Designing a minibinder against a minor tail protein

The target was a minor tail protein, possibly a single domain of it, with this sequence: MTESDFGMTPDTADDNPVNTFPPNVFPLGAAVTVAYGSNERPFCTLGNLYRILGYLTGEVPGADDINSVIAECRHHVTHQLPTDMRTENPPPPPGDDVADIAWLGTVIGKYGPRITLTAMPGSPNNPTASDTTEGSTDA

The starting binder had 71 residues, arranged in three helices: SLSPKTKKRFRKAIRNNVRKALGLAEEEEEEEDEEDAGLTFEDVVKGLSKEDASEAKQFVIDEAEEIAARA

A model of the two together, with the target as the first chain:
Amino acid sequence: MTESDFGMTPDTADDNPVNTFPPNVFPLGAAVTVAYGSNERPFCTLGNLYRILGYLTGEVPGADDINSVIAECRHHVTHQLPTDMRTENPPPPPGDDVADIAWLGTVIGKYGPRITLTAMPGSPNNPTASDTTEGSTDA
Amino acid sequence: SLSPKTKKRFRKAIRNNVRKALGLAEEEEEEEDEEDAGLTFEDVVKGLSKEDASEAKQFVIDEAEEIAARA
Repeated sequence: MTESDFGMTPDTADDNPVNTFPPNVFPLGAAVTVAYGSNERPFCTLGNLYRILGYLTGEVPGADDINSVIAECRHHVTHQLPTDMRTENPPPPPGDDVADIAWLGTVIGKYGPRITLTAMPGSPNNPTASDTTEGSTDA
Repeated sequence: SLSPKTKKRFRKAIRNNVRKALGLAEEEEEEEDEEDAGLTFEDVVKGLSKEDASEAKQFVIDEAEEIAARA
């Protein structure tokens, strides 16, 4: 009886987790949404979904483009997940939110609540990118 | 709709998992409910109806992200 039961003004409105991460750090759920999920099967908030896709590509996608950008980034993100996650902790079949909850809790407990990612090759956010060609255009 | 008791249990389960993953042990001795030691997501989802599952997933996602941001 310590949360919003009495106050009716919940503190959760003040805690916007999308604003407190370093730029290259995401909740684990955001990474697994890209690797295994979709806009219709998220493991993260919509805000962190936009944030991870915007980071990976350098441009925040429009709502209609979310799934196509997920597909574009999926391989790159999947290879940054813990190498034994898929074999040891495969995601459940789609269509069962209870299974999704249990699975998300399991992988957070095993692999940690957050993950640091490198952006897509060619993204302005990729620190090893050789895509800084705008200063060397062939004009 | 998701009851306050169920929300509290999910929050505990996530918190336990995050602390285990991070190797933190600062809260385990005093502030924990004795009934929630070792609480798992399976424990909390046992009684969860299909009608509540979607709301519970959104709640769990929200709580997991809040805890991750504070880690």

The site included a helical stretch of the target from D97 to G109, loops carrying F21, P42 to T45 and P113, and the nearby P27, N48 and R114. The binder's first helix met target I101, G105, G109 and P113, its second met V98, I101 and G105, and its third ran from D97 past T45 to F21. All structures here were predicted, and every verdict on binding was computed from them rather than measured. Each mutant was compared with the parent sequence, meaning the best design up to that point, and swaps always refer to binder residues.

The mutant A53->P scored below the parent sequence. A53, in the third helix, had grazed target D97, V98 and I101, whereas proline grazed only D97. Binder V45 gained contact with target I101, but binder F41 lost it. Proline lacks a backbone amide hydrogen and may have disturbed the helix.

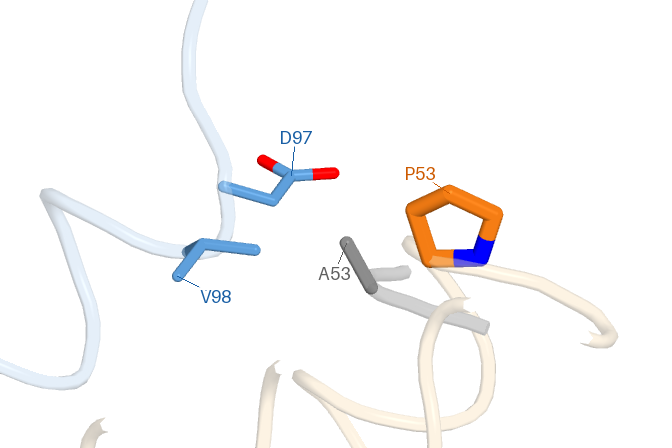
A53->P beside target D97 and V98, with the old side chain in gray, the new one in orange and target residues in blue. Dashes in these pictures mark polar contacts in a single prediction; the description keeps to bonds found in a majority of the models.

With F10->K, L48->R and I61->Y, the design ranked far lower, and no reliable bound arrangement was predicted. In the parent, binder F10 had rested on target I101, the binder's loop residue L48 had brushed V98 and I101, and binder I61 had lain against target F43, C44 and T45. Placing charges near a hydrophobic patch and enlarging a packed side chain could each have been costly, but their effects could not be separated.

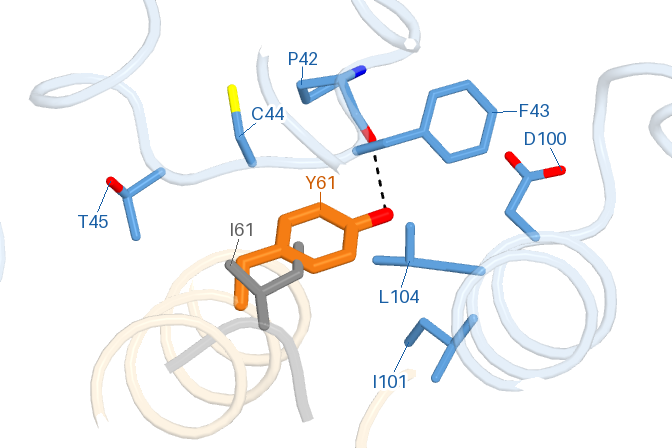
I61->Y among target P42 to T45, D100, I101 and L104.

Combining F10->A, E65->G and A68->I also scored far below the parent, leaving the binder's placement uncertain. Besides shortening F10, the swaps removed the E65 side chain, which had hydrogen-bonded to target T45 and N48. They also put a branched residue where A68 had fitted against target F21 and P113. Any of these could have contributed.

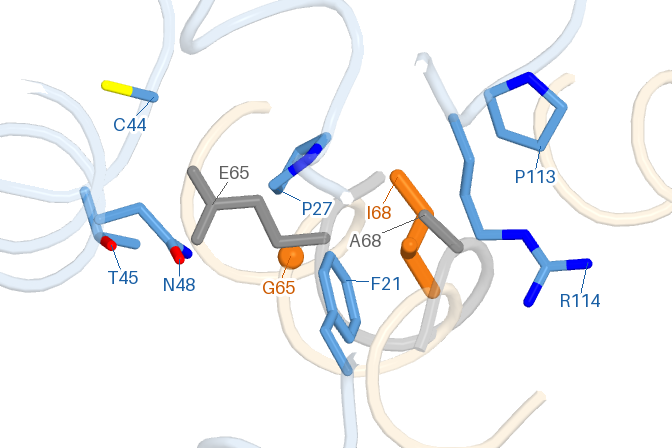
A68->I and E65->G near target F21, P27, T45, N48, P113 and R114.

On its own, E65->L made the modelled interface deteriorate. The glutamate had lain against target P27, C44, T45 and N48, forming hydrogen bonds with N48 and with T45, including its backbone. Leucine kept P27 and reached target V18 and F21, but its side chain cannot form hydrogen bonds. The new hydrophobic contacts apparently did not compensate for the polar ones.

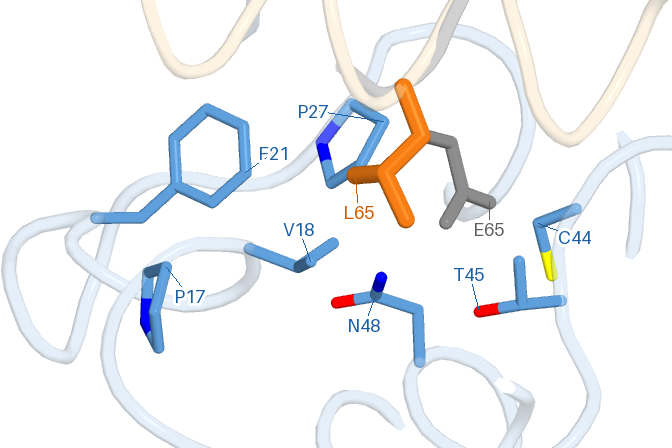
E65->L with target V18, F21, P27, C44, T45 and N48.

The mutant carrying R11->K, N17->S and V60->F ranked level with the parent. Position 11 had no lasting target contact with either residue. Binder N17 had touched target G109 and hydrogen-bonded to the backbone of G105, while serine only skimmed both. Phenylalanine extended position 60 from target I101 to L104, G105 and I108, and binder V45 gained I101. A gain may have offset a loss, or neither may have mattered much.

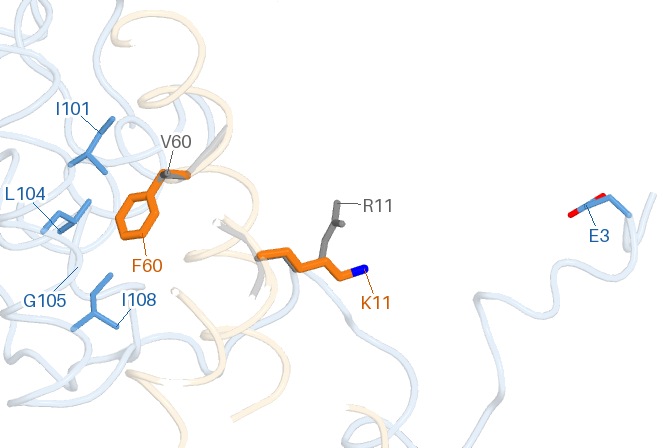
V60->F and R11->K with target E3, I101, L104, G105 and I108.

A53->T, E66->D and A68->F together ranked lower. Threonine pressed on target D97 and V98, and position 66 remained away from the target. F68 kept target F21 and P113 and added P27, but its contact with R114 no longer included the hydrogen bond made by the A68 backbone. The ring may have displaced that backbone, although threonine, which suits helices less well than alanine, could also have been responsible.

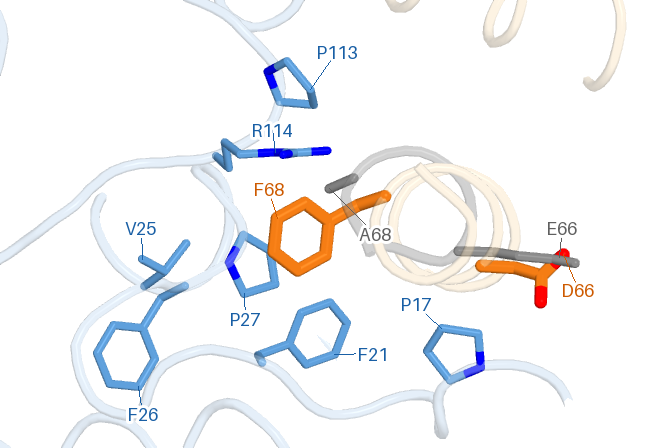
A68->F and E66->D near target F21, P27, P113 and R114.

The modelled interface was essentially unchanged by R11->K, N17->M and E26->N. Neither position 11 nor loop position 26 engaged the target, before or after. Methionine lay against target G105, giving up the hydrogen bond and the contact with G109. As with serine, the design tolerated losing that bond, suggesting that it contributed little.

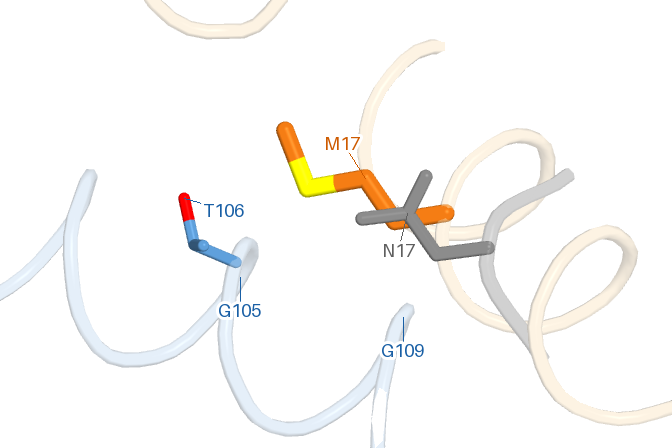
N17->M beside target G105, T106 and G109.

R11->N alone scored on a par with the parent. Neither arginine nor asparagine held a contact with the target, so this first-helix position appeared not to need its positive charge. Binder V45 again picked up target I101, with no evident benefit.

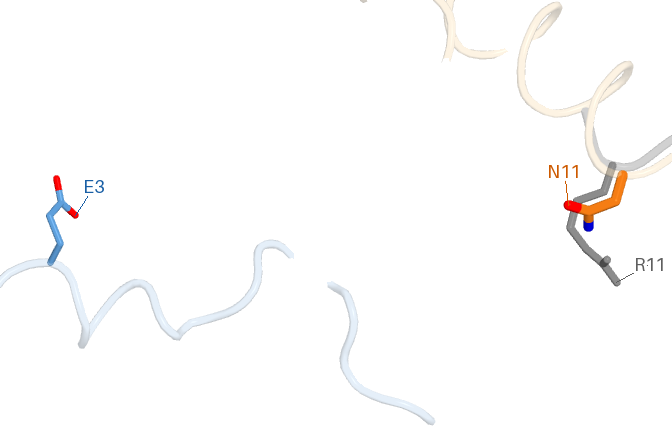
R11->N with target E3.

The swap A56->E ranked lower. Both side chains, in the third helix, only brushed target I101, so the contacts did not explain the result. One possibility is that a carboxylate was unwelcome beside a hydrophobic residue on a target helix that also carried acidic D97 and D100.

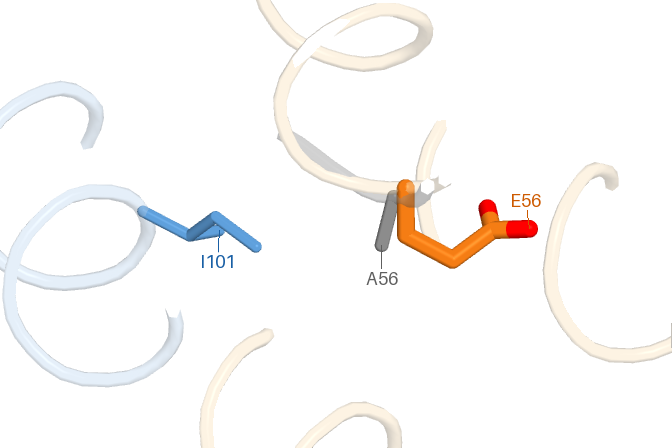
A56->E beside target I101.

For E42->N, E65->F and A68->Y, the modelled interface deteriorated sharply, and the binder could not be placed with confidence. Binder E42 had made no lasting contact. The other swaps put aromatic rings on neighboring helical turns, one replacing the partner of target T45 and N48 and the other the small residue beside target F21. Lost hydrogen bonds and crowding were plausible causes.

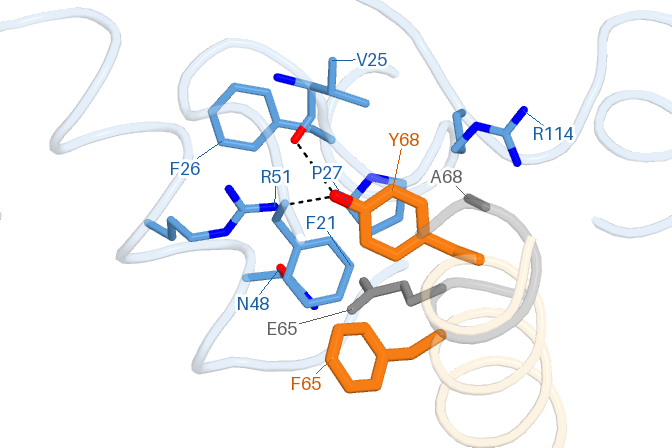
A68->Y and E65->F near target F21, P27, N48, R51 and R114.

The single swap F10->N scored below the parent. Phenylalanine had reached from the first helix to target I101, whereas asparagine made no persistent target contact. A small polar side chain probably served poorly in this hydrophobic setting, whether at the interface or within the binder's own fold.

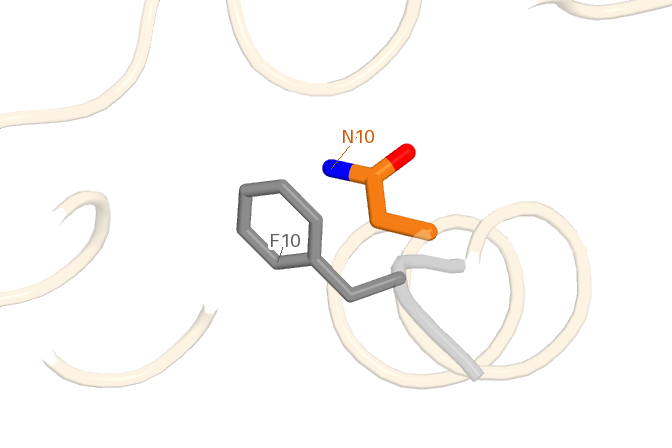
F10->N, with the old binder superimposed on the new pose and no target residue close enough to draw.

K57->S, A68->L and A69->H produced a mutant that ranked far lower and had no dependable predicted complex. Binder K57 had formed salt bridges with target D97 and D100, hydrogen-bonded to the backbone of target P42 and lain against I101. Serine is too short and lacks the charge to do the same. However, both alanines facing target F21 were enlarged too, so the loss could not be assigned to position 57 alone.

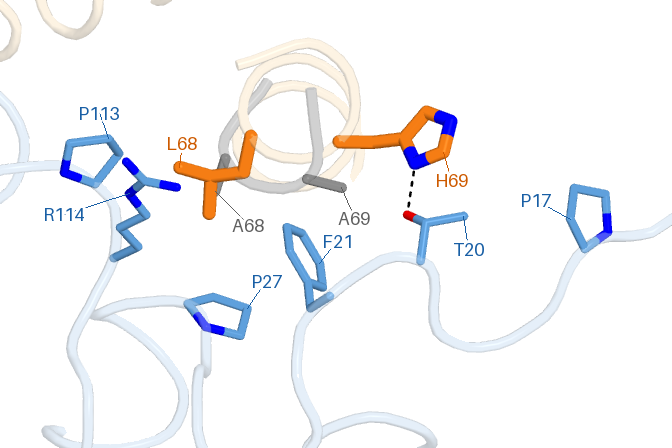
A68->L and A69->H near target T20, F21, P27, P113 and R114.

A69->L left the ranking about where it was. Alanine had touched target F21, and leucine added target N19 and T20. There seemed to be room for a larger side chain at this end of the third helix, but the extra contact brought no predicted advantage.

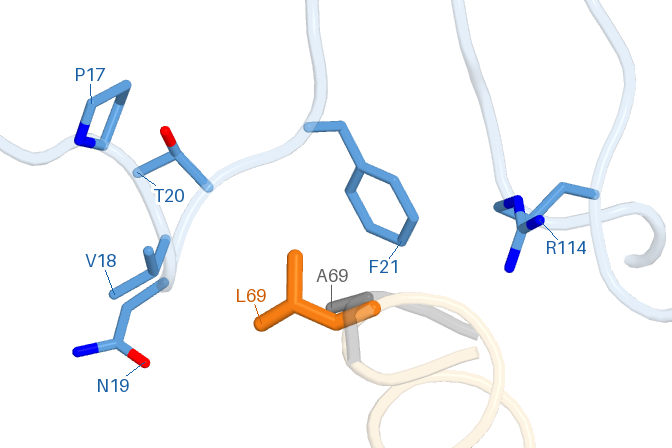
A69->L beside target N19, T20 and F21.

With F10->L, the modelled interface improved. Leucine did not keep the phenylalanine's contact with target I101, while binder V45 now lay against I101 and A102. Asparagine had also lost that contact and had ranked lower, so the difference may have come from leucine preserving hydrophobic packing within the binder and letting the second helix settle against the target. This mutant became the parent sequence.

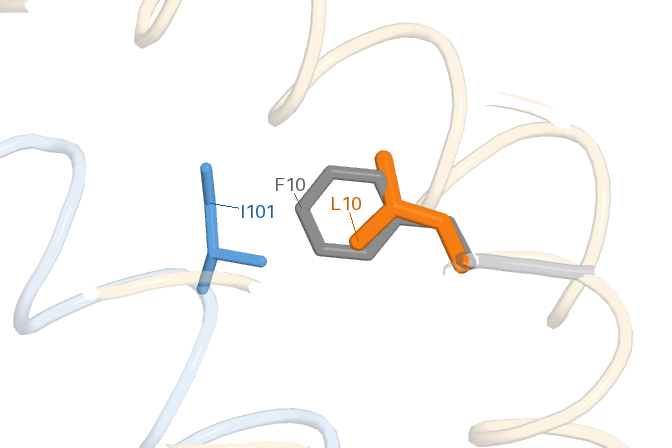
F10->L near target I101.

Adding E29->D, D62->E and A64->Y gave a mutant that scored above the new parent. Loop position 29 stayed clear of the target, and position 62 still only grazed target T45. A64 had scarcely reached target I108, but tyrosine lay across both G105 and I108. Meanwhile, binder N17 lost target G109 and binder F41 lost A102. Glycine leaves a helix surface open for a flat ring, making tyrosine the likeliest contributor, although it was not tested alone. All three swaps were carried forward.

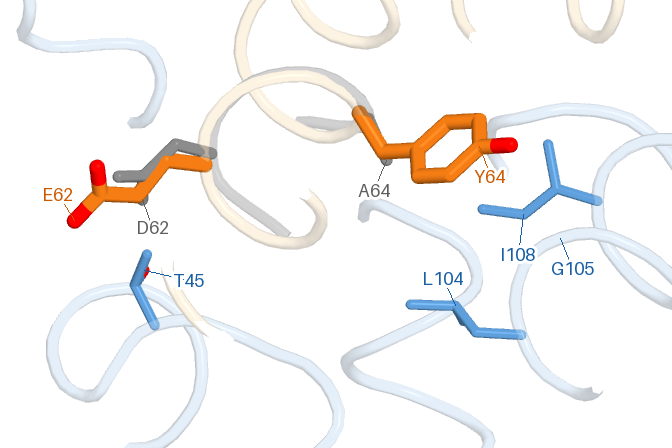
A64->Y and D62->E with target T45, L104, G105 and I108.

The combination L39->K, A53->V and S54->K ranked far below that parent. Loop position 39 made no lasting target contact, and position 54 skimmed target D97 both before and after. Valine pressed on target D97 and V98, much as threonine had, while binder F41 gained A102 and binder E42 gained V98. These added contacts did not account for the decline. Branching at position 53 may have strained the helix, or losing L39 may have loosened the binder's fold.

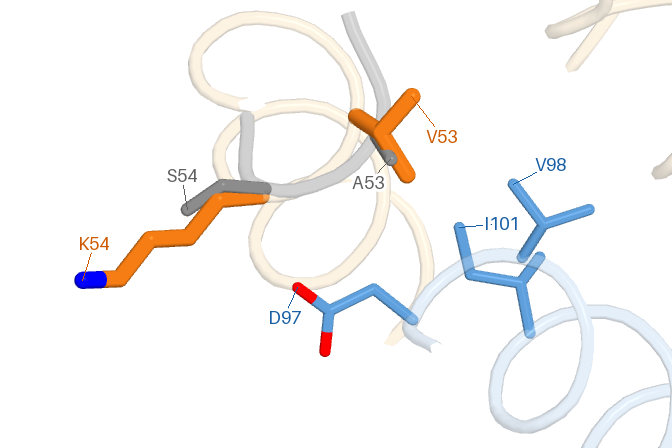
A53->V and S54->K near target D97, V98 and I101.

The best design therefore carried F10->L, E29->D, D62->E and A64->Y. It ranked far higher than the starting binder, and its interface was predicted with confidence. Its sequence was: SLSPKTKKRLRKAIRNNVRKALGLAEEEDEEEDEEDAGLTFEDVVKGLSKEDASEAKQFVIEEYEEIAARA

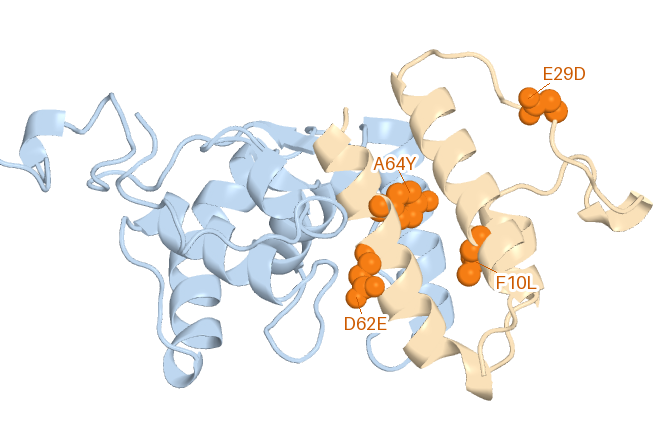
The final complex, with the target in pale blue, the binder in pale orange and side chains that differ from the start as orange spheres.

Against this target, the predictions favored hydrophobic cover for the helix around I101, supplied by binder F41, V45 and V60, with Y64 across target G105 and I108. Binder V18 and L22 covered target P113, and binder I61 met target F43 to T45. These surrounded two polar anchors: a long, positive side chain at binder position 57 for target D97 and D100, and a hydrogen-bonding glutamate at 65 for target T45 and N48. Only the glutamate was tested by a single swap. At position 10, leucine was preferred to phenylalanine, and both to asparagine.

The predictions also favored keeping alanine at binder positions 53, 56 and 68, although 68 was only ever changed alongside other residues. Positions 11, 17 and 69 tolerated the alternatives tried. The changes to avoid were proline and probably branched residues at 53, glutamate at 56, hydrophobic replacements at 65 and probably bulk at 68.